# Designing a minibinder against a DUF2141 domain-containing protein

How does a helical binder grip a surface made mostly of loops, where oily side chains, charged groups and exposed backbone lie side by side? That was the problem at this site on a DUF2141 domain-containing protein from Oxalobacteraceae.

Target sequence: MKSLPTMALLGALLVSGAASAATLQVKIDGVASNKGKLRVAVCDQSSFLKKCAIGAMAPARTGSVTVEVPDVPAGDWAVMAYHDENDNQKMDRNEMGIPSEGYGFSHNASAKFGPPQFKQATVTVGASAVTVPVTLKY

Starting binder, 64 residues: LIKYLAYKLMELESPEEEDELVELVVEFYEKGKISREEFEYFAGHFIEDFGNPKAERLMRPYLQ

Modelled complex:
Amino acid sequence: MKSLPTMALLGALLVSGAASAATLQVKIDGVASNKGKLRVAVCDQSSFLKKCAIGAMAPARTGSVTVEVPDVPAGDWAVMAYHDENDNQKMDRNEMGIPSEGYGFSHNASAKFGPPQFKQATVTVGASAVTVPVTLKY
Amino acid sequence: LIKYLAYKLMELESPEEEDELVELVVEFYEKGKISREEFEYFAGHFIEDFGNPKAERLMRPYLQ
Repeated sequence: MKSLPTMALLGALLVSGAASAATLQVKIDGVASNKGKLRVAVCDQSSFLKKCAIGAMAPARTGSVTVEVPDVPAGDWAVMAYHDENDNQKMDRNEMGIPSEGYGFSHNASAKFGPPQFKQATVTVGASAVTVPVTLKY
Repeated sequence: LIKYLAYKLMELESPEEEDELVELVVEFYEKGKISREEFEYFAGHFIEDFGNPKAERLMRPYLQ
């Protein structure tokens, strides 16, 4: 007699929504000095420009520095980098609220009136490591 | 005026601050202090990027 009922099979099948994750290699160019730190934020659409859960930092070196951001889930992300020259863990701003330290976005995204929209800076992350160039503007 | 308002987008620390900025942008548009193009710039952030419900209610009617 049969030992395998047709409907008993799938009790252990879990449908996971977990995405793969990858390391971002954020290549920061145009670094103007070796003072302080380079800080990177990796933001999804709704957190873009706000407080992002994913970030990293590295010592600043004049020229070019690559900052690794591990375990970024697959999906669409925007990358911002800034040069925290005085190592106060903030993006310093002038009296108009405009960043007074070097900063930049993925794709060198910019806009006429202020920070760019998410779609201008979007990087698609899959299962493989991705290099994200960012050029700082001071 | 516009750059001051626009760079506040990078200073938001709470949903309440986001809503307050939406209200301020709408007020300035209604008073003629920012242009249509500047208002549309903010709508790109609040509606398209952030999905802010207050912006959907307060800004969308002007965008027809």

None of these binders was made or assayed, so every structure and binding effect here is a computed prediction. Each design was built on, and compared with, the current lead, initially the starting binder.

## p.Glu11Ile

This change seemed to leave predicted affinity intact. Glu11, in the loop after binder helix 1, had formed a salt bridge with target Arg93. Isoleucine still rested against that arginine, suggesting that the charge pair was dispensable. The lead stayed as it was.

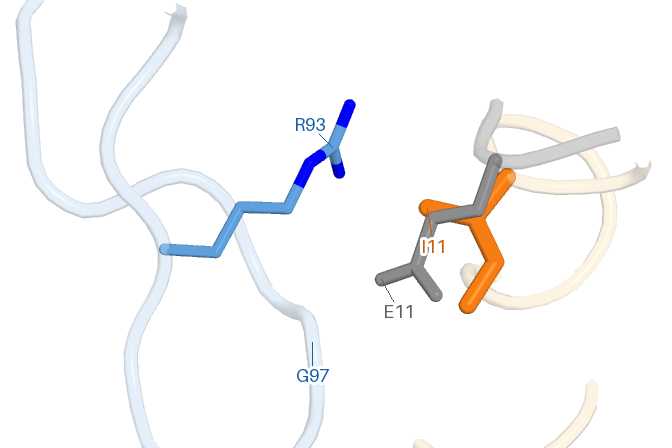
Binder p.Glu11Ile, with the old side chain gray, the new one orange, and target Arg93 and Gly97 blue. The close-ups each come from a single predicted structure, whose polar contacts are dashed; the description keeps to bonds found in a majority of the models.

## p.Leu12Lys/p.Glu48Asp

Under this pair, predicted affinity moved downward, and neither change was kept. The new loop lysine put positive charge near target Lys50. In binder helix 3, the shorter Asp48 lost glutamate's hydrogen bond to target Gln117 and salt bridge to Lys119. Repulsion, lost reach or both could have been responsible.

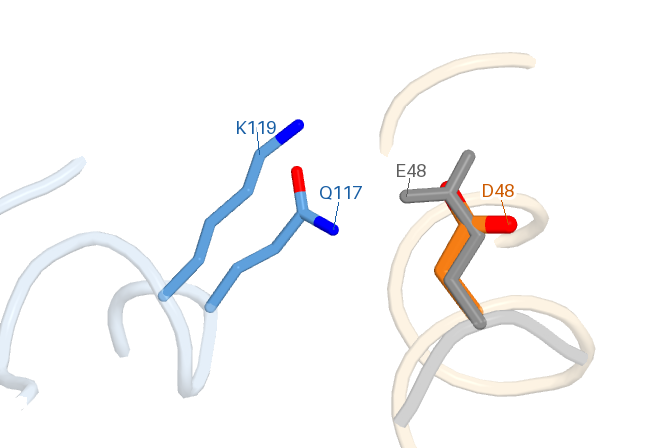
Binder p.Glu48Asp beside target Gln117 and Lys119.

## p.Tyr41Ser

Here p.Tyr41Ser was modeled, and it appeared to impair binding severely. From binder helix 3, tyrosine had lain against target Phe113 and Gly114 and hydrogen-bonded to the Pro115 backbone. Serine only grazed Phe113, probably being too small to cover this loop. Tyrosine stayed.

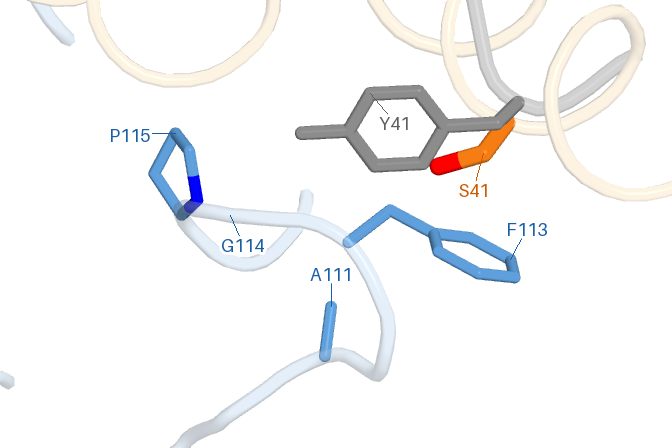
Binder p.Tyr41Ser with target Phe113, Gly114 and Pro115.

## p.Tyr4Arg

The p.Tyr4Arg change seemed to enhance predicted affinity. Tyrosine in binder helix 1 had scarcely reached target Met96, whereas arginine settled against it. Arginine's long hydrocarbon stem can make nonpolar contacts, which may explain the gain. This design became the current lead.

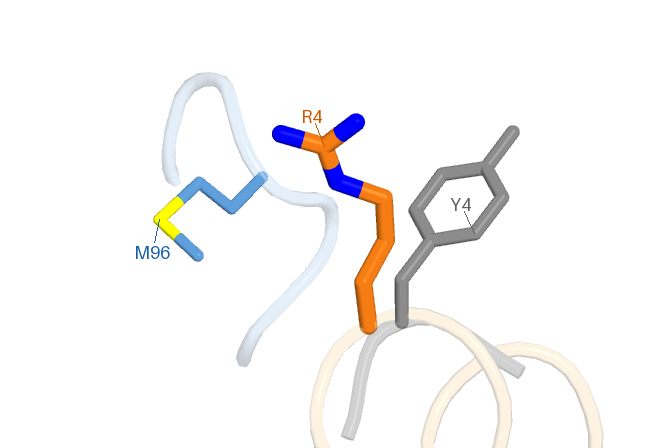
Binder p.Tyr4Arg next to target Met96.

## p.Phe50Trp

Under p.Phe50Trp, computed affinity moved upward. Phenylalanine in binder helix 3 had leaned on target Lys50. Tryptophan extended that contact to target Ser46 and Leu49 and hydrogen-bonded to the Phe48 backbone. Its larger ring carries an NH donor, which plausibly suited this mix of side chains and exposed backbone.

Nearby, binder His45 gained a hydrogen bond to the target Pro116 backbone, and the binder's Asp49 backbone gained one to target Gln45. Trp50 joined Arg4 in the lead.

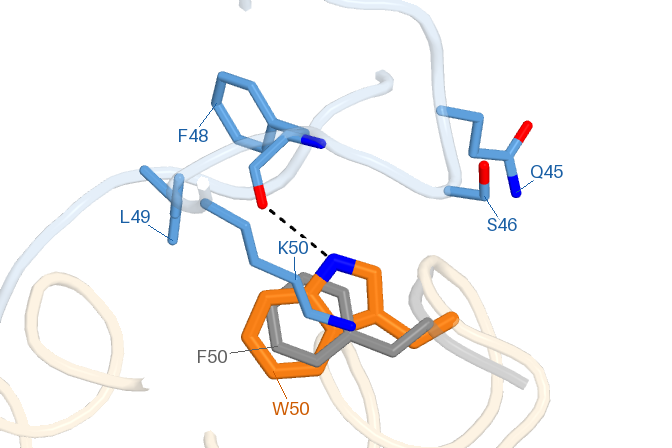
Binder p.Phe50Trp among target Ser46, Phe48, Leu49 and Lys50.

## p.Gly44Ala

When p.Gly44Ala was modeled, binding appeared essentially unaffected. In binder helix 3, alanine traded glycine's backbone hydrogen bond to target Gln117 for packing against that residue, while binder Glu48 lost its salt bridge. Gains and losses may have canceled, and glycine was retained.

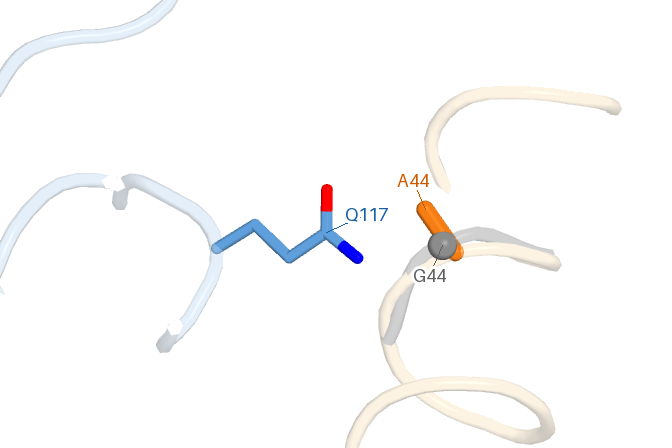
Binder p.Gly44Ala beside target Gln117.

## p.Asp49Gln

This change seemed to diminish predicted affinity sharply. Asp49, in binder helix 3, had nestled against target Gln117 and Phe118 and hydrogen-bonded to the Phe118 backbone. Glutamine kept that bond, but binder Gly44 and Glu48 lost theirs to target Gln117 as other bonds formed. Removing the charge and lengthening the side chain may have unsettled the local network. Aspartate stayed.

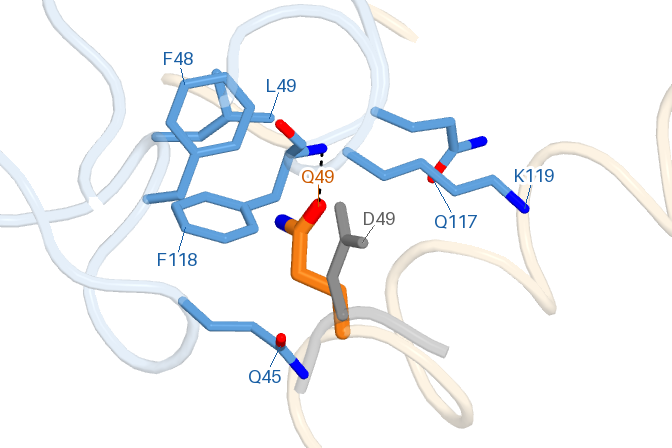
Binder p.Asp49Gln with target Gln45, Phe48, Gln117 and Phe118.

## p.Glu11Phe/p.Glu48Arg

With these changes, modeled affinity fell. Binder Phe11 reached target Met80 and Met91, but binder Met10 lost contact with target Leu49 and Met91, as though the neighbors competed for space. Binder Arg48 also replaced attraction to target Lys119 with a like charge. Either could have hurt, and both were dropped.

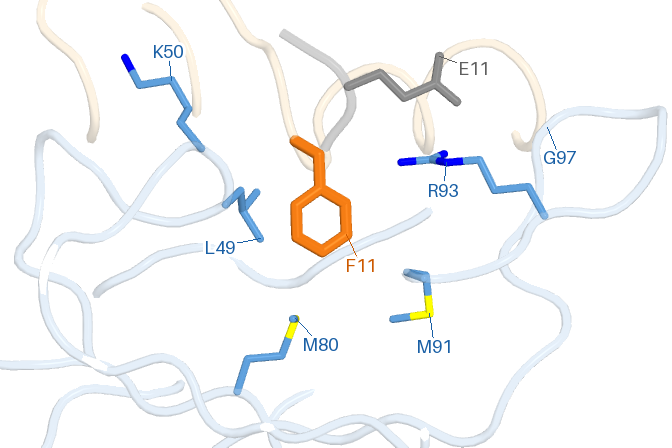
Binder p.Glu11Phe among target Leu49, Met80, Met91 and Arg93.

## p.Met10Phe/p.Glu48Asp

This pair appeared to impair binding in the model and was not kept. In binder helix 1, Phe10 reached target Met80 and Phe105 but gave up methionine's contact with target Met91 and its backbone hydrogen bond to Arg93. Binder Asp48 again fell short of target Gln117 and Lys119, so the ring's own effect remained unknown.

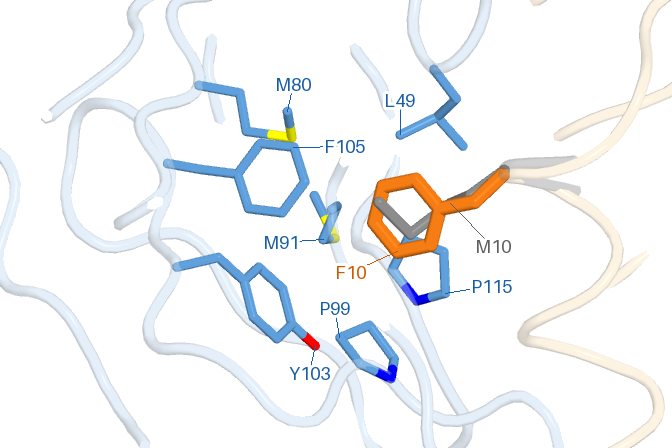
Binder p.Met10Phe among target Leu49, Met80, Met91, Pro99 and Phe105.

## p.Asp49Phe

The p.Asp49Phe change seemed to weaken predicted affinity greatly. The ring lay against target Gln45, Phe118 and Lys119 but could not hydrogen-bond to the Phe118 backbone. Binder His45 also lost its bonds to the backbone of target Pro115 and Pro116. Added bulk apparently could not replace the polar contacts, and the lead stood.

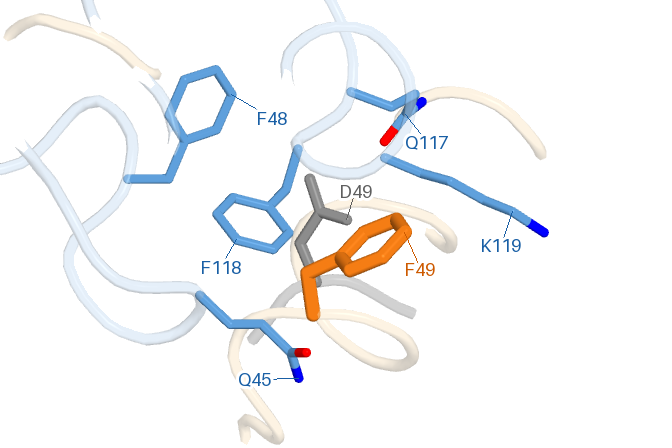
Binder p.Asp49Phe with target Gln45, Phe118 and Lys119.

## p.Tyr41Gln

Under p.Tyr41Gln, predicted affinity declined. Glutamine touched target Phe113 and hydrogen-bonded to its backbone, but lost tyrosine's contacts with Gly114 and Pro115. That partial coverage may be why it cost less than serine had. The lead kept tyrosine.

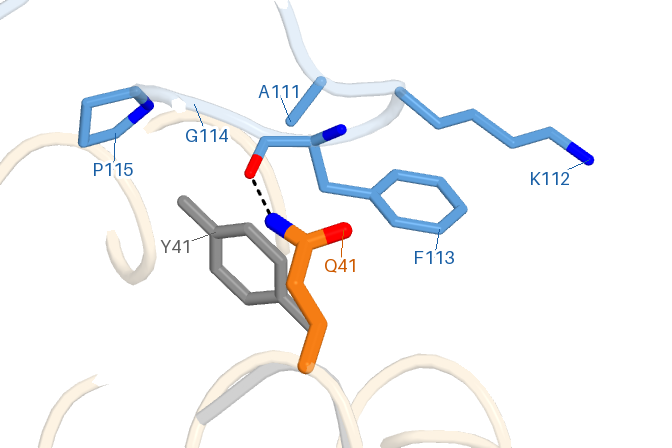
Binder p.Tyr41Gln beside target Phe113, Gly114 and Pro115.

## p.Glu11Met

Modeling p.Glu11Met appeared to leave binding about the same. Like isoleucine, methionine kept contact with target Arg93 without a salt bridge, again suggesting that the charge contributed little on balance. It was not adopted.

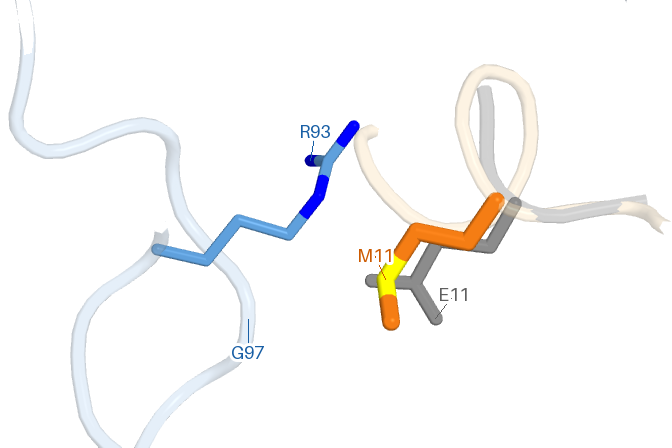
Binder p.Glu11Met near target Arg93 and Gly97.

## p.Leu9Lys

This change seemed to cut predicted affinity steeply and was discarded. Leucine in binder helix 1 had rested on target Pro115, whereas lysine lay against target Leu49. Losing the proline contact while bringing a charge into nonpolar surroundings was the likely cost.

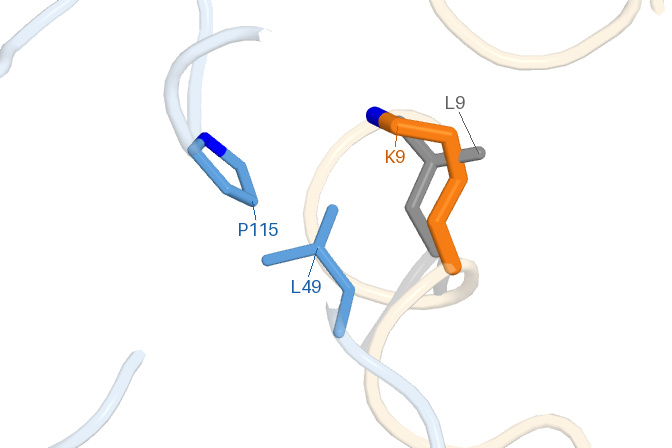
Binder p.Leu9Lys with target Leu49 and Pro115.

## p.Glu18Phe

Under p.Glu18Phe, computed affinity moved downward. Glutamate in binder helix 2 had formed a salt bridge with target Lys50, and phenylalanine offered that lysine only packing. This charge pair apparently mattered more than the one at binder position 11, and Glu18 stayed.

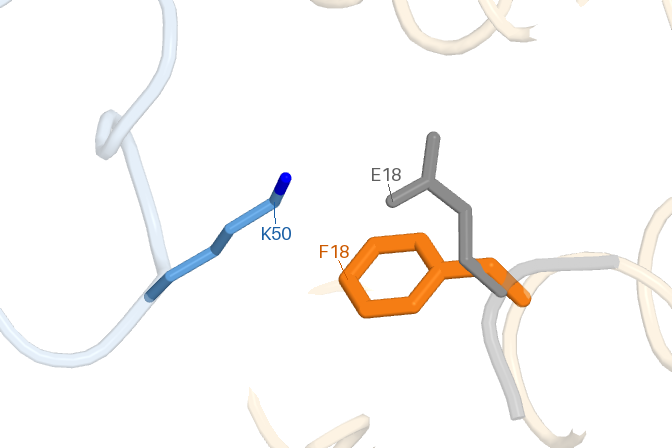
Binder p.Glu18Phe next to target Lys50.

## p.Leu1Gln/p.Glu11Gln

Modeled together, these changes appeared to enhance binding. At the binder's N-terminus, where leucine had made no lasting contact, Gln1 met target Met96. Binder Gln11 stayed against target Arg93 without the salt bridge, and binder Arg4 gained a hydrogen bond to the target Glu95 backbone. A closer fit around Glu95 and Met96 was a plausible cause, though neither change was tried alone. Both entered the current lead.

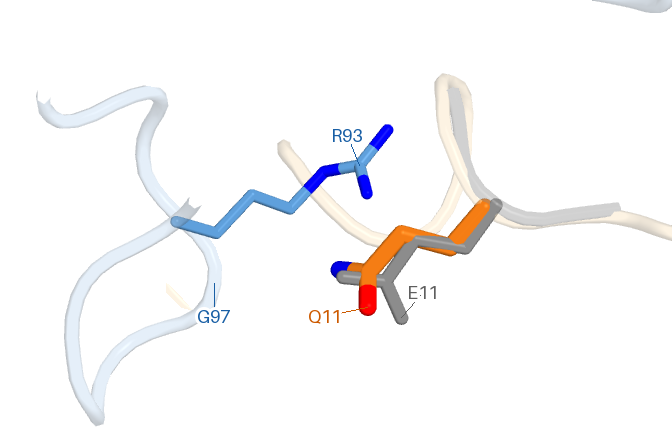
Binder p.Glu11Gln near target Arg93 and Gly97.

## p.Ala6Leu/p.Tyr41Glu

This pair seemed to diminish predicted affinity. Leu6, in binder helix 1, pressed against target Phe113 and Gly114, which alanine had only brushed. Binder Glu41 hydrogen-bonded to the backbone of target Lys112 and Phe113 but let go of Gly114 and Pro115, while binder Arg4 lost its target contacts. Removing tyrosine was a reasonable suspect, although leucine's share could not be separated. Neither was kept.

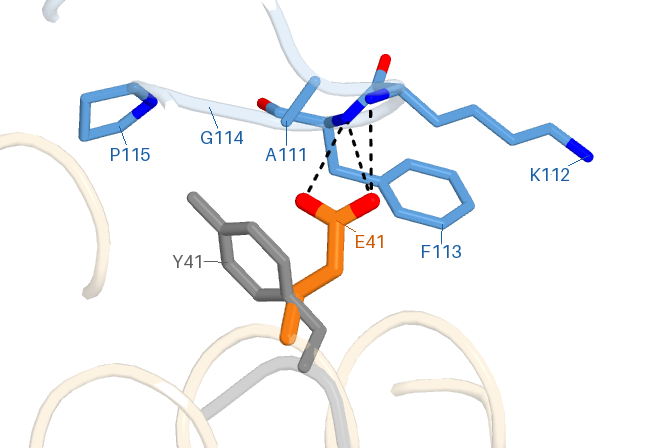
Binder p.Tyr41Glu with target Lys112, Phe113, Gly114 and Pro115.

## p.Gln11Met

Under p.Gln11Met, predicted affinity hardly moved. Methionine lay against target Arg93 as glutamine had, consistent with a position that tolerated polar and nonpolar side chains alike. Glutamine remained.

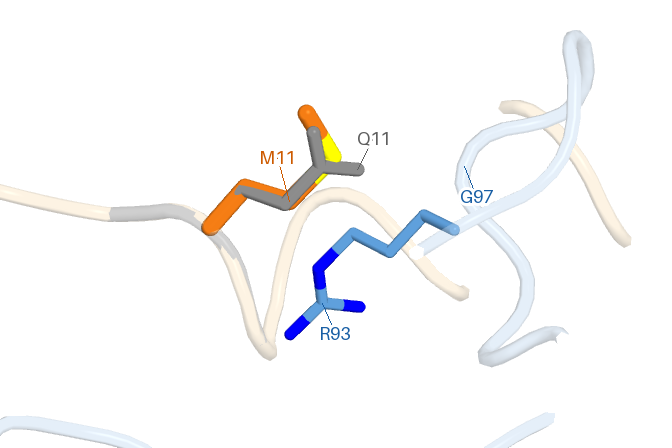
Binder p.Gln11Met beside target Arg93 and Gly97.

## p.Asp49Tyr

In the model, p.Asp49Tyr appeared to impair binding, and it was set aside. Tyrosine spread across target Gln45, Gln117, Phe118 and Lys119 but lost the hydrogen bond to the Phe118 backbone. The contacts did not clearly explain why it cost less than phenylalanine had.

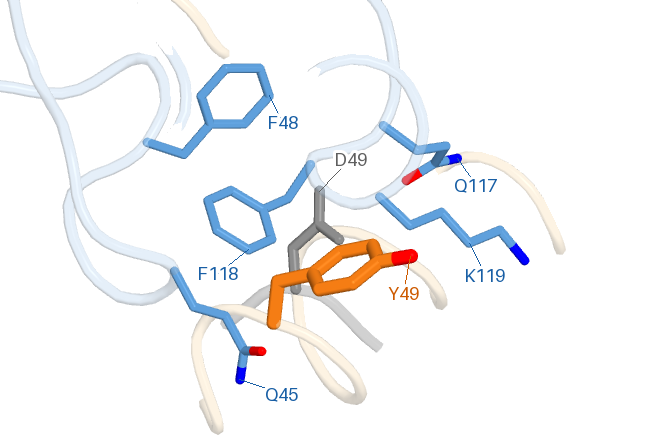
Binder p.Asp49Tyr among target Gln45, Gln117, Phe118 and Lys119.

## p.Asp49Asn

The p.Asp49Asn change seemed to lower predicted affinity. Although nearly aspartate's size, neutral asparagine left target Gln117 and Phe118 and hydrogen-bonded to Gln45. Target Phe118 sat at the start of a helix, where backbone NH groups typically favor a negative charge. That could explain why every replacement here fared worse, and Asp49 stayed.

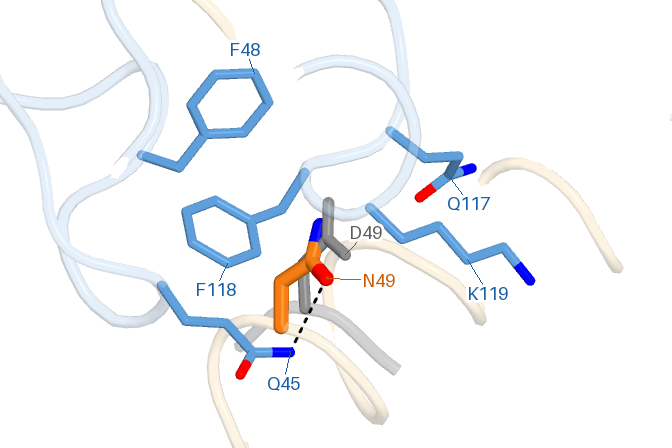
Binder p.Asp49Asn with target Gln45, Gln117 and Phe118.

## What this target wanted from a binder

The best design carried p.Leu1Gln/p.Tyr4Arg/p.Glu11Gln/p.Phe50Trp. It was predicted to bind far better than the starting binder, with a confidently modeled interface.

Final sequence: QIKRLAYKLMQLESPEEEDELVELVVEFYEKGKISREEFEYFAGHFIEDWGNPKAERLMRPYLQ

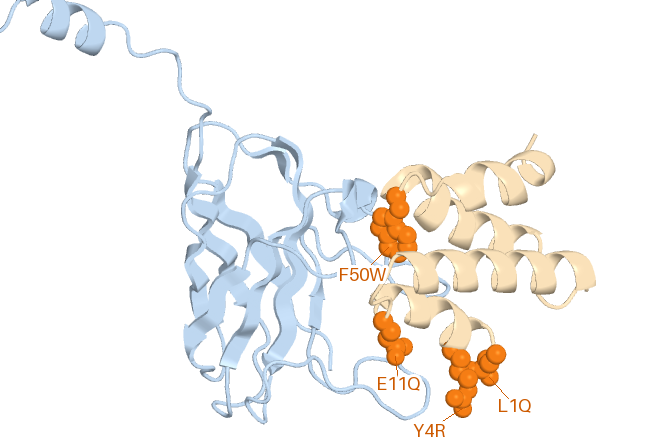
The final complex, with the target pale blue, the binder pale orange, and side chains that differ from the start as orange spheres.

The predictions favored covering the target's Phe113–Pro115 loop with tyrosine at binder position 41 and a nonpolar leucine at 9. Binder Tyr7 and Met10 also lay against Pro115, though neither was changed in isolation. Against target Gln117 and Phe118, aspartate at binder position 49 outperformed every alternative tried. Glutamate at 18 suited target Lys50, and glutamate at 48 probably suited target Lys119, although that evidence came only from paired changes.

The predicted gains came from a large, hydrogen-bonding tryptophan at binder position 50, an arginine at 4 reaching target Met96, and the glutamines introduced together at 1 and 11. Position 11 was otherwise forgiving of isoleucine and methionine.

The predictions disfavored smaller polar residues at binder position 41, amides or aromatic rings at 49, lysine at 9 and phenylalanine at 18. Less certainly, they also argued against placing positive charges beside target Lys50 or Lys119.